An isoleucine on a helix of the target, an anti-sigma factor antagonist from the Bacteroidota/Chlorobiota group, lay at the heart of this site, with side chains from two helices of an 82-residue minibinder gathered around it. All structures here were predicted, and every verdict on binding came from scoring those models rather than from experiment.

The target sequence: MQFSEERTGKFYVLNVSGRLDASTSSSFEEKLTSIIDSGEKNILINFKELDYISSMGLRVLLQAAKKVKVSQGSISLCEMKDNILEVFDIAGFTQVFQIYKTYNDAVA

The starting binder: SPPPLTPEERRARRELEERRAYARSKRREKEAAFAAEAARNGRTEEYERERRRMERKFDDVQEVLDEVEEDLEEEERERQQQ

Here is the predicted structure of the unmutated complex.
Amino acid sequence: MQFSEERTGKFYVLNVSGRLDASTSSSFEEKLTSIIDSGEKNILINFKELDYISSMGLRVLLQAAKKVKVSQGSISLCEMKDNILEVFDIAGFTQVFQIYKTYNDAVA
Amino acid sequence: SPPPLTPEERRARRELEERRAYARSKRREKEAAFAAEAARNGRTEEYERERRRMERKFDDVQEVLDEVEEDLEEEERERQQQ
């Protein structure tokens, strides 16, 4: 599990790579919590290099979205591979998150 | 008897049930599509691999929704003890 971070337009961008599963979800949670606690309100997570997400990764995302909403911010997602997007669709999360097909659509 | 849920707690429970119902509906759709494929072309090795992938996706969704419910129950219990 690797992260990189950048700022583009209004977004604080978190790029994630690898797998979001039981062994990596705590690192993901710590990273998101740190970003939210630093005061960032407009977070974009780039899933271009994400190959898998488990129930633990989904839970971390939901909790982070709830936390940032308290501060009147939001979490947006982009670049999901089809297999990842299907999981979000099945769970009904495509109505919870603003999802952009591409990074450029999100930051334009 | 326990105190009634707050409006916010009731809304959270309704939203959770809506997500569960949606996931059940999608699972039934996929199961029907797999059954039709098996009837046409048999249960090939590719078919079995794809069916297991589909099952894992729905099991993961079920698990996260169960964990959301556990969180809601815990929050309700903590409020009731204040």

The isoleucine, I90, belonged to a nonpolar patch with the target's V87, A91 and F93. Acidic E86 and D89 bordered it on one side, while Y52, S55 and R59 lay along the path of the binder's second helix. Each variant was compared with the parent sequence, meaning the best design up to that point.

The first variant was R19→S/K57→Y. On the binder's first helix, R19 had rested against the target's F93; on the second, K57 had formed a salt bridge with E86 and touched V87. The pair was predicted to be strongly deleterious, and the model gave no reliable binding arrangement. Losing a long side chain and a charge pair may both have mattered, but their effects could not be separated.

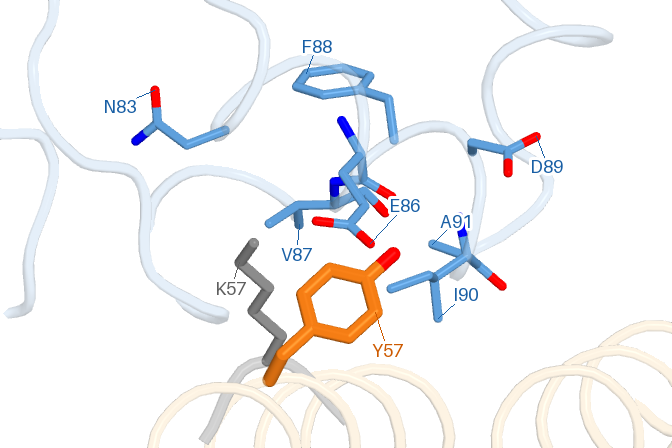
K57→Y laid onto the parent's pose near the target's E86, V87 and I90, with the old side chain gray, the new one orange and target residues blue. Here and below, any dashes link polar atoms that lie close in one sampled model; the text counts only contacts that most of the models share.

E75→M replaced a glutamate, far along the second helix, that had paired with the target's K66. This variant scored below the parent sequence. Methionine found no lasting partner, and a new hydrogen bond from the binder's R19 to the backbone of G92 evidently did not compensate. The likely cost was the salt bridge, which an uncharged side chain cannot make.

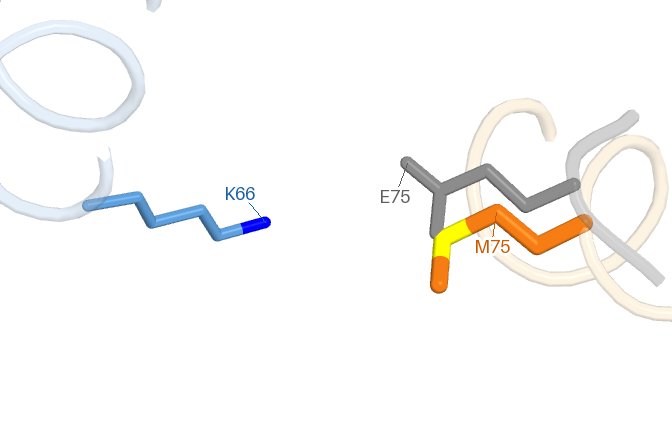
E75→M beside the target's K66.

In K26→G/D60→S, the first-helix lysine had only grazed the target's D89, whereas the second-helix aspartate had hydrogen-bonded to Y52. Together the swaps were predicted to destabilize the complex. Glycine made no consistent contact and serine just brushed S55; the binder's K57 gained contact with I90, but V64 lost R59. Either the lost bond to Y52 or glycine's poor helix propensity could have been responsible.

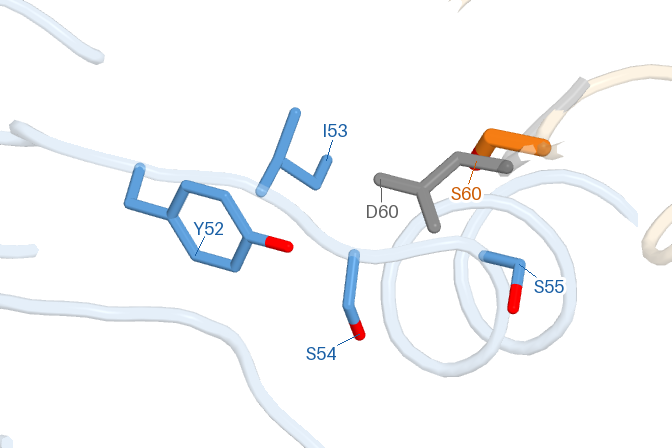
D60→S with the target's Y52, I53, S54 and S55.

V61→A shortened a second-helix residue that had sat against the target's I90 and A91. The swap was predicted to be harmful. Alanine still touched both, but although some contacts formed elsewhere, the binder lost its K30 salt bridge to E86, its D60 hydrogen bond to Y52 and the packing of V64 on R59. The smaller side chain probably filled the space less well and let the helices shift.

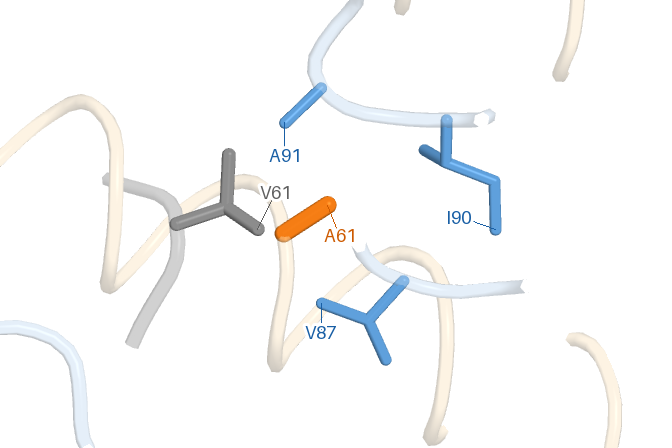
V61→A with the target's V87, I90 and A91.

E63→K reversed the charge of a second-helix residue that had packed against the target's S55 and hydrogen-bonded to it. The result scored below the parent sequence. Lysine kept the packing without the bond, and the links from the binder's D60 to Y52 and V64 to R59 also disappeared. A carboxylate can accept a hydrogen bond from serine where lysine cannot, which may explain the decline.

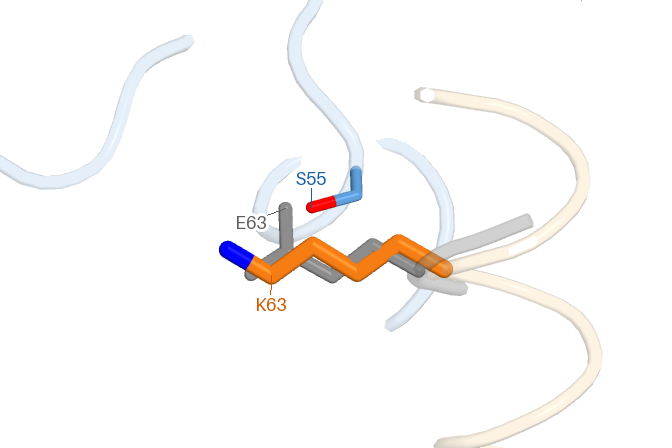
E63→K beside the target's S55.

V61→L put a longer aliphatic side chain where valine had met the target's I90 and A91. It was predicted to be severely destabilizing to the complex, and no trustworthy pose emerged. Since alanine had also fallen short, hydrophobicity alone seemed insufficient: the space appeared to fit valine's size and branching closely.

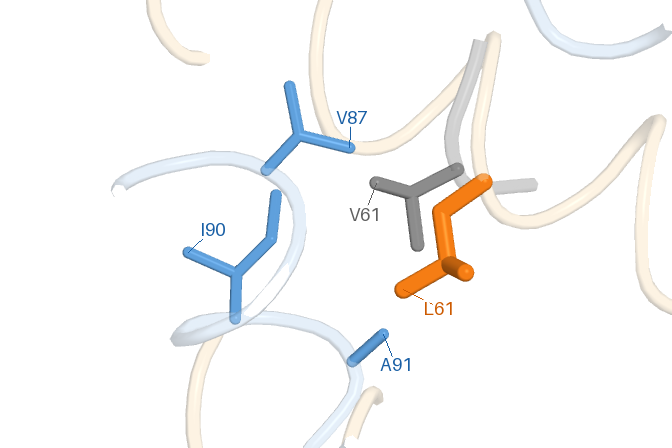
V61→L with the target's V87, I90 and A91.

Y22→H/F58→P altered an aromatic residue on each binder helix. Y22 had hydrogen-bonded to the target's D89 and lain against D89 and I90, and F58 had also packed on I90. This variant scored far below the parent sequence and could not be placed on the target with confidence. Proline, which disrupts helical backbone hydrogen bonding, was the natural suspect, though the pair alone could not establish that.

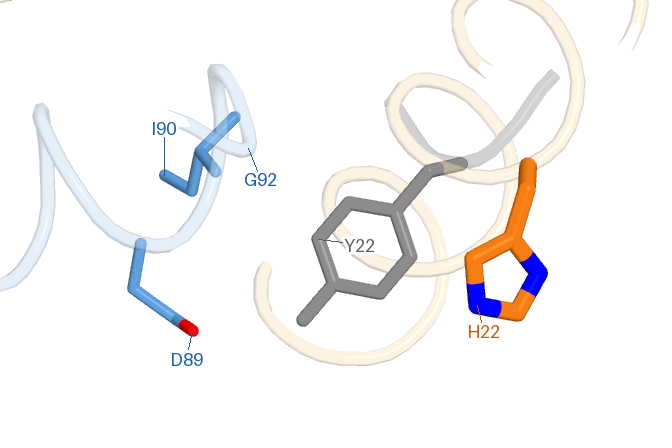
Y22→H laid onto the parent's pose near the target's D89, I90 and G92.

D60→I exchanged the aspartate that had bonded to the target's Y52 for a branched hydrocarbon. The swap was predicted to be beneficial and was carried forward. Isoleucine packed against Y52 and S55. Elsewhere the binder's K57 gained packing on E86 and E67 a hydrogen bond to S55, while Y22 lost its bond to D89. Covering the tyrosine with nonpolar surface was probably worth more than a hydrogen bond from a carboxylate, which is costly to strip of water.

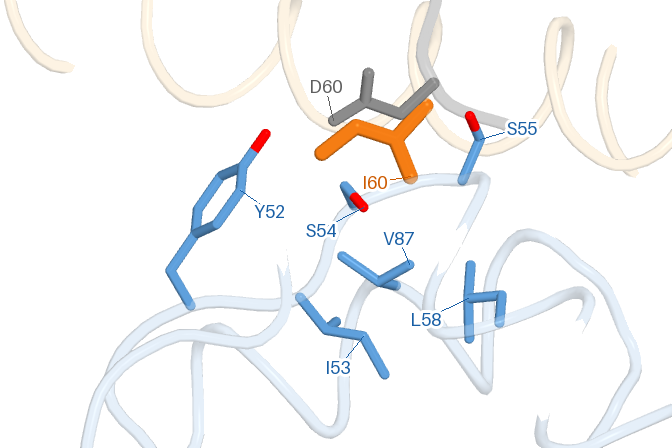
D60→I with the target's Y52, S54, S55 and neighboring residues.

A23→L enlarged a first-helix residue that had been in marginal contact with the target's I90. The change was predicted to be neutral and was not kept. Leucine, too, only skimmed I90. The binder's Y22 gained a bond to the D89 backbone and K26 packed on I90, but V64 lost R59. The added bulk apparently buried little target surface.

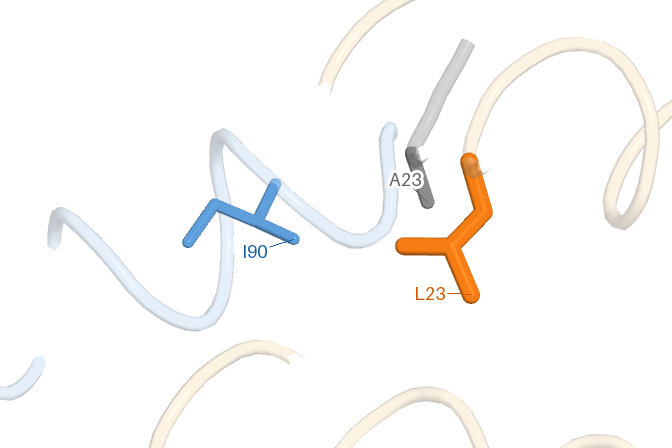
A23→L beside the target's I90.

V61→W introduced the largest side chain at the valine facing the target's I90 and A91. The prediction was that it would be very harmful, and the model settled on no dependable pose. An indole ring presumably could not be accommodated without forcing the partners apart, consistent with the narrow size preference suggested by alanine and leucine.

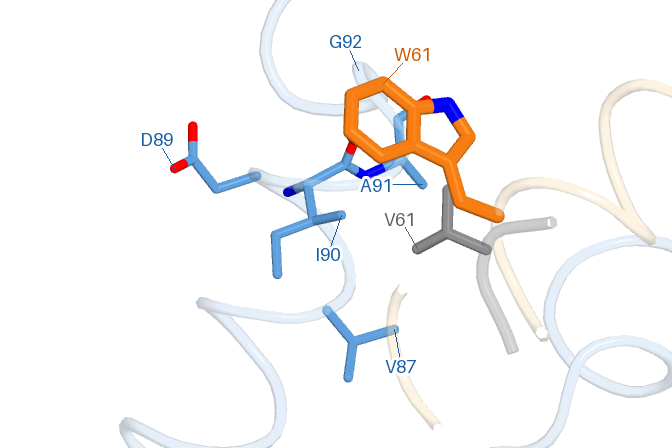
V61→W with the target's V87, I90, A91 and neighboring residues.

Y22→H was then tried alone. In the parent sequence, which now carried I60, the tyrosine packed against the target's I90 and G92. The swap was predicted to stabilize the complex, and it joined the parent sequence. Histidine hydrogen-bonded to the backbone of D89, and the binder's K26 came to rest on I90. The smaller ring may have been better placed to donate a bond to that backbone. The result also pointed toward F58→P as the cause of the earlier pair's decline, although the background had changed in between.

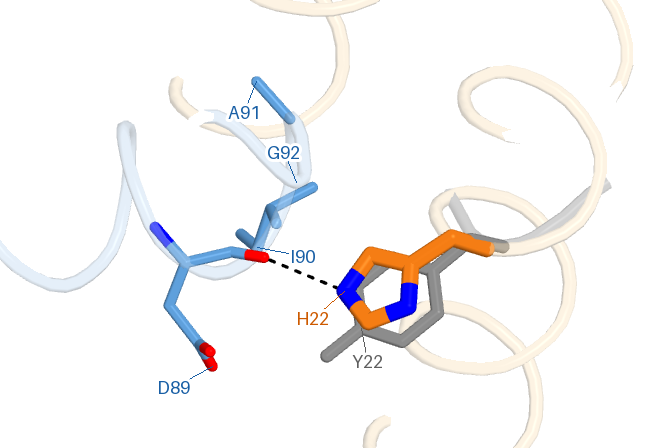
Y22→H with the target's D89, I90, A91 and G92.

K26→R kept the positive charge of a lysine that by now formed a salt bridge with the target's D89 and lay against I90. This variant scored about level with the parent sequence, so lysine stayed. Arginine reached both residues only lightly, while the binder's V64 gained contact with F93. Either the lysine's contacts contributed little or the new packing offset their loss.

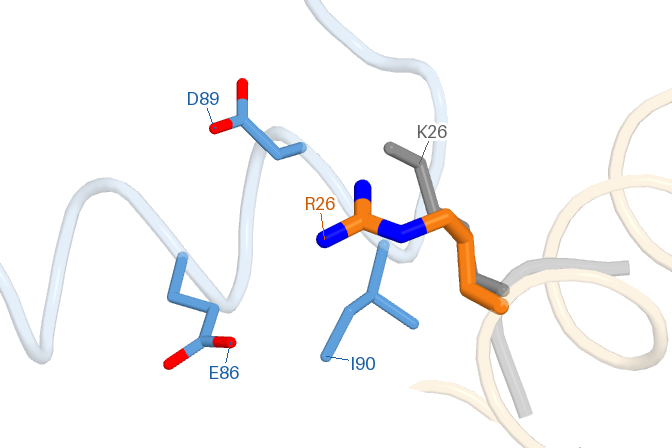
K26→R with the target's E86, D89 and I90.

K26→T substituted a short, uncharged residue for the same lysine, the partner of the target's D89 and I90. It was predicted to be harmless, but offered no gain and was not retained. Threonine had only a glancing contact with I90, and the binder's V64 and L65 both met F93. As with arginine, the salt bridge seemed dispensable, perhaps because charge pairs near solvent often add little.

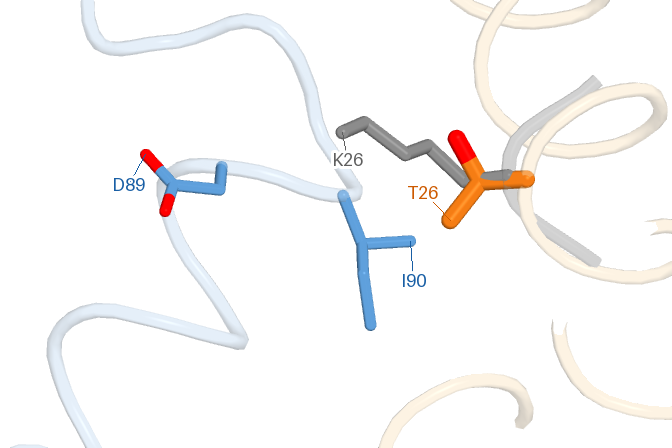
K26→T with the target's D89 and I90.

A23→F/V64→M enlarged a residue on each binder helix. A23 had hardly reached the target's I90, while V64 had packed against S55, L58 and R59. The pair was predicted to be helpful, and both swaps entered the parent sequence. Phenylalanine packed on I90, and methionine kept valine's partners while extending to F93. The binder's R19 moved from F93 to A91, bonding to its backbone, and H22 met G92; the contact of K26 with I90 and the bond from E63 to S55 were lost. Fuller coverage of the nonpolar patch was the likely benefit, but neither swap could be credited separately.

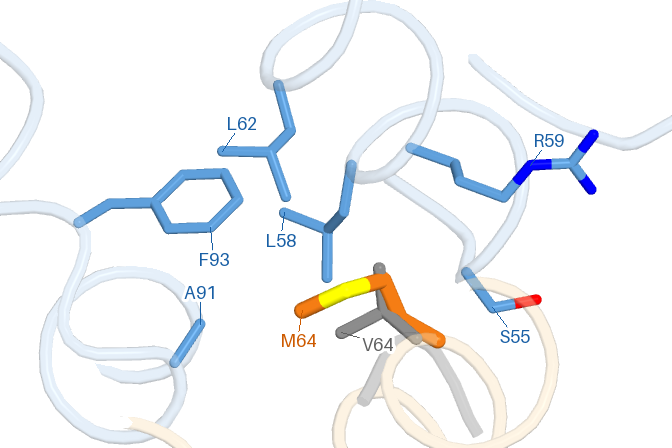
V64→M with the target's S55, L58, R59, L62, A91 and F93.

E67→L/E74→R removed acidic residues from the second helix. E67 had hydrogen-bonded to the target's S55 and both packed and formed a salt bridge with R59; E74 had no regular partner. The variant scored roughly the same as the parent sequence and was set aside. Leucine packed against S55, M56 and R59, while the new arginine brought its positive charge close to that of R59. Added packing may have balanced the poorer electrostatics, though the individual effects remained unknown.

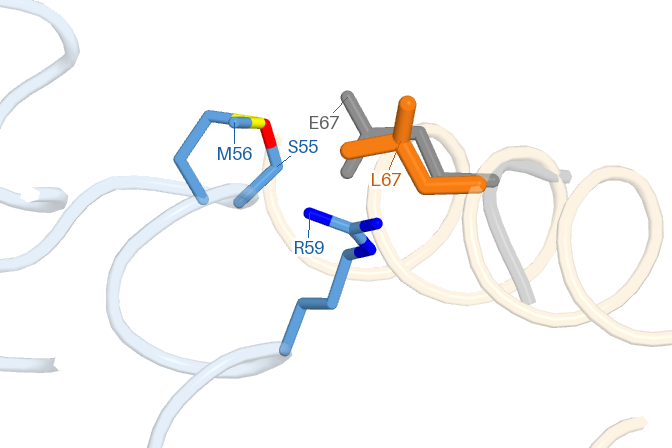
E67→L with the target's S55, M56 and R59.

I60→H placed a polar ring where isoleucine had packed against the target's Y52 and S54. This swap was predicted to be strongly deleterious. Histidine retained only Y52, and although the binder's R53 gained a salt bridge to E86, R19 lost both its packing and its hydrogen bond with A91. Those distant changes suggested that the binder had shifted. Together with the aspartate and serine results, this implied a preference for nonpolar packing at position 60.

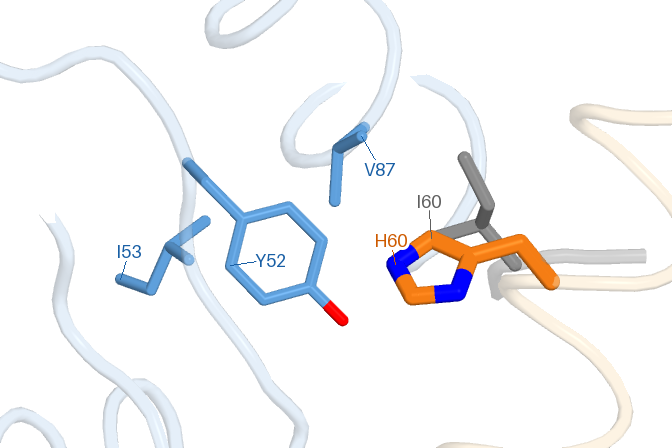
I60→H near the target's Y52, I53 and V87, with the previous binder laid onto the new pose.

The best design overall carried Y22→H/A23→F/D60→I/V64→M. It scored far above the starting binder, and its interface was predicted with confidence.

Its sequence: SPPPLTPEERRARRELEERRAHFRSKRREKEAAFAAEAARNGRTEEYERERRRMERKFDIVQEMLDEVEEDLEEEERERQQQ

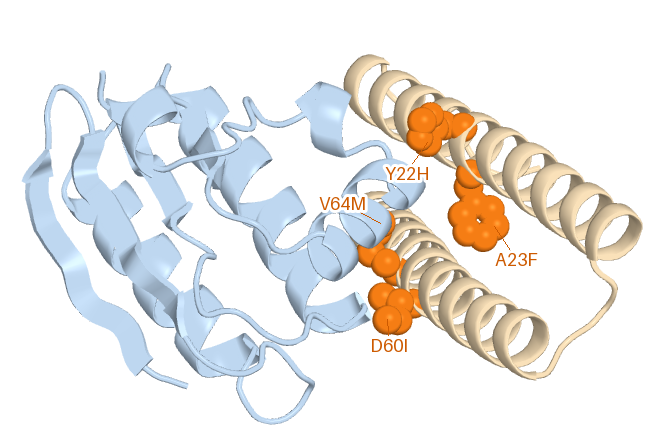
The final complex, with the target pale blue, the binder pale orange and the side chains that differ from the start as orange spheres.

The predictions favored a binder that enclosed the target's I90 with well-fitted nonpolar side chains: valine at 61, with phenylalanines at 58 and 23. They favored isoleucine at 60 against Y52 and, in combination with F23, a flexible methionine at 64 reaching L58 and F93. Around this core, the best model used H22 and R19 to bond to the backbone of D89 and A91, lysines at 30 and 57 to pair with E86, and acids at 67 and 71 to meet R59. Position 26 tolerated arginine or threonine, and leucine at 67 was tolerated alongside R74. The predictions argued against shrinking or enlarging V61, a polar residue at 60, lysine at 63, methionine in place of E75 and, probably, proline within the second helix.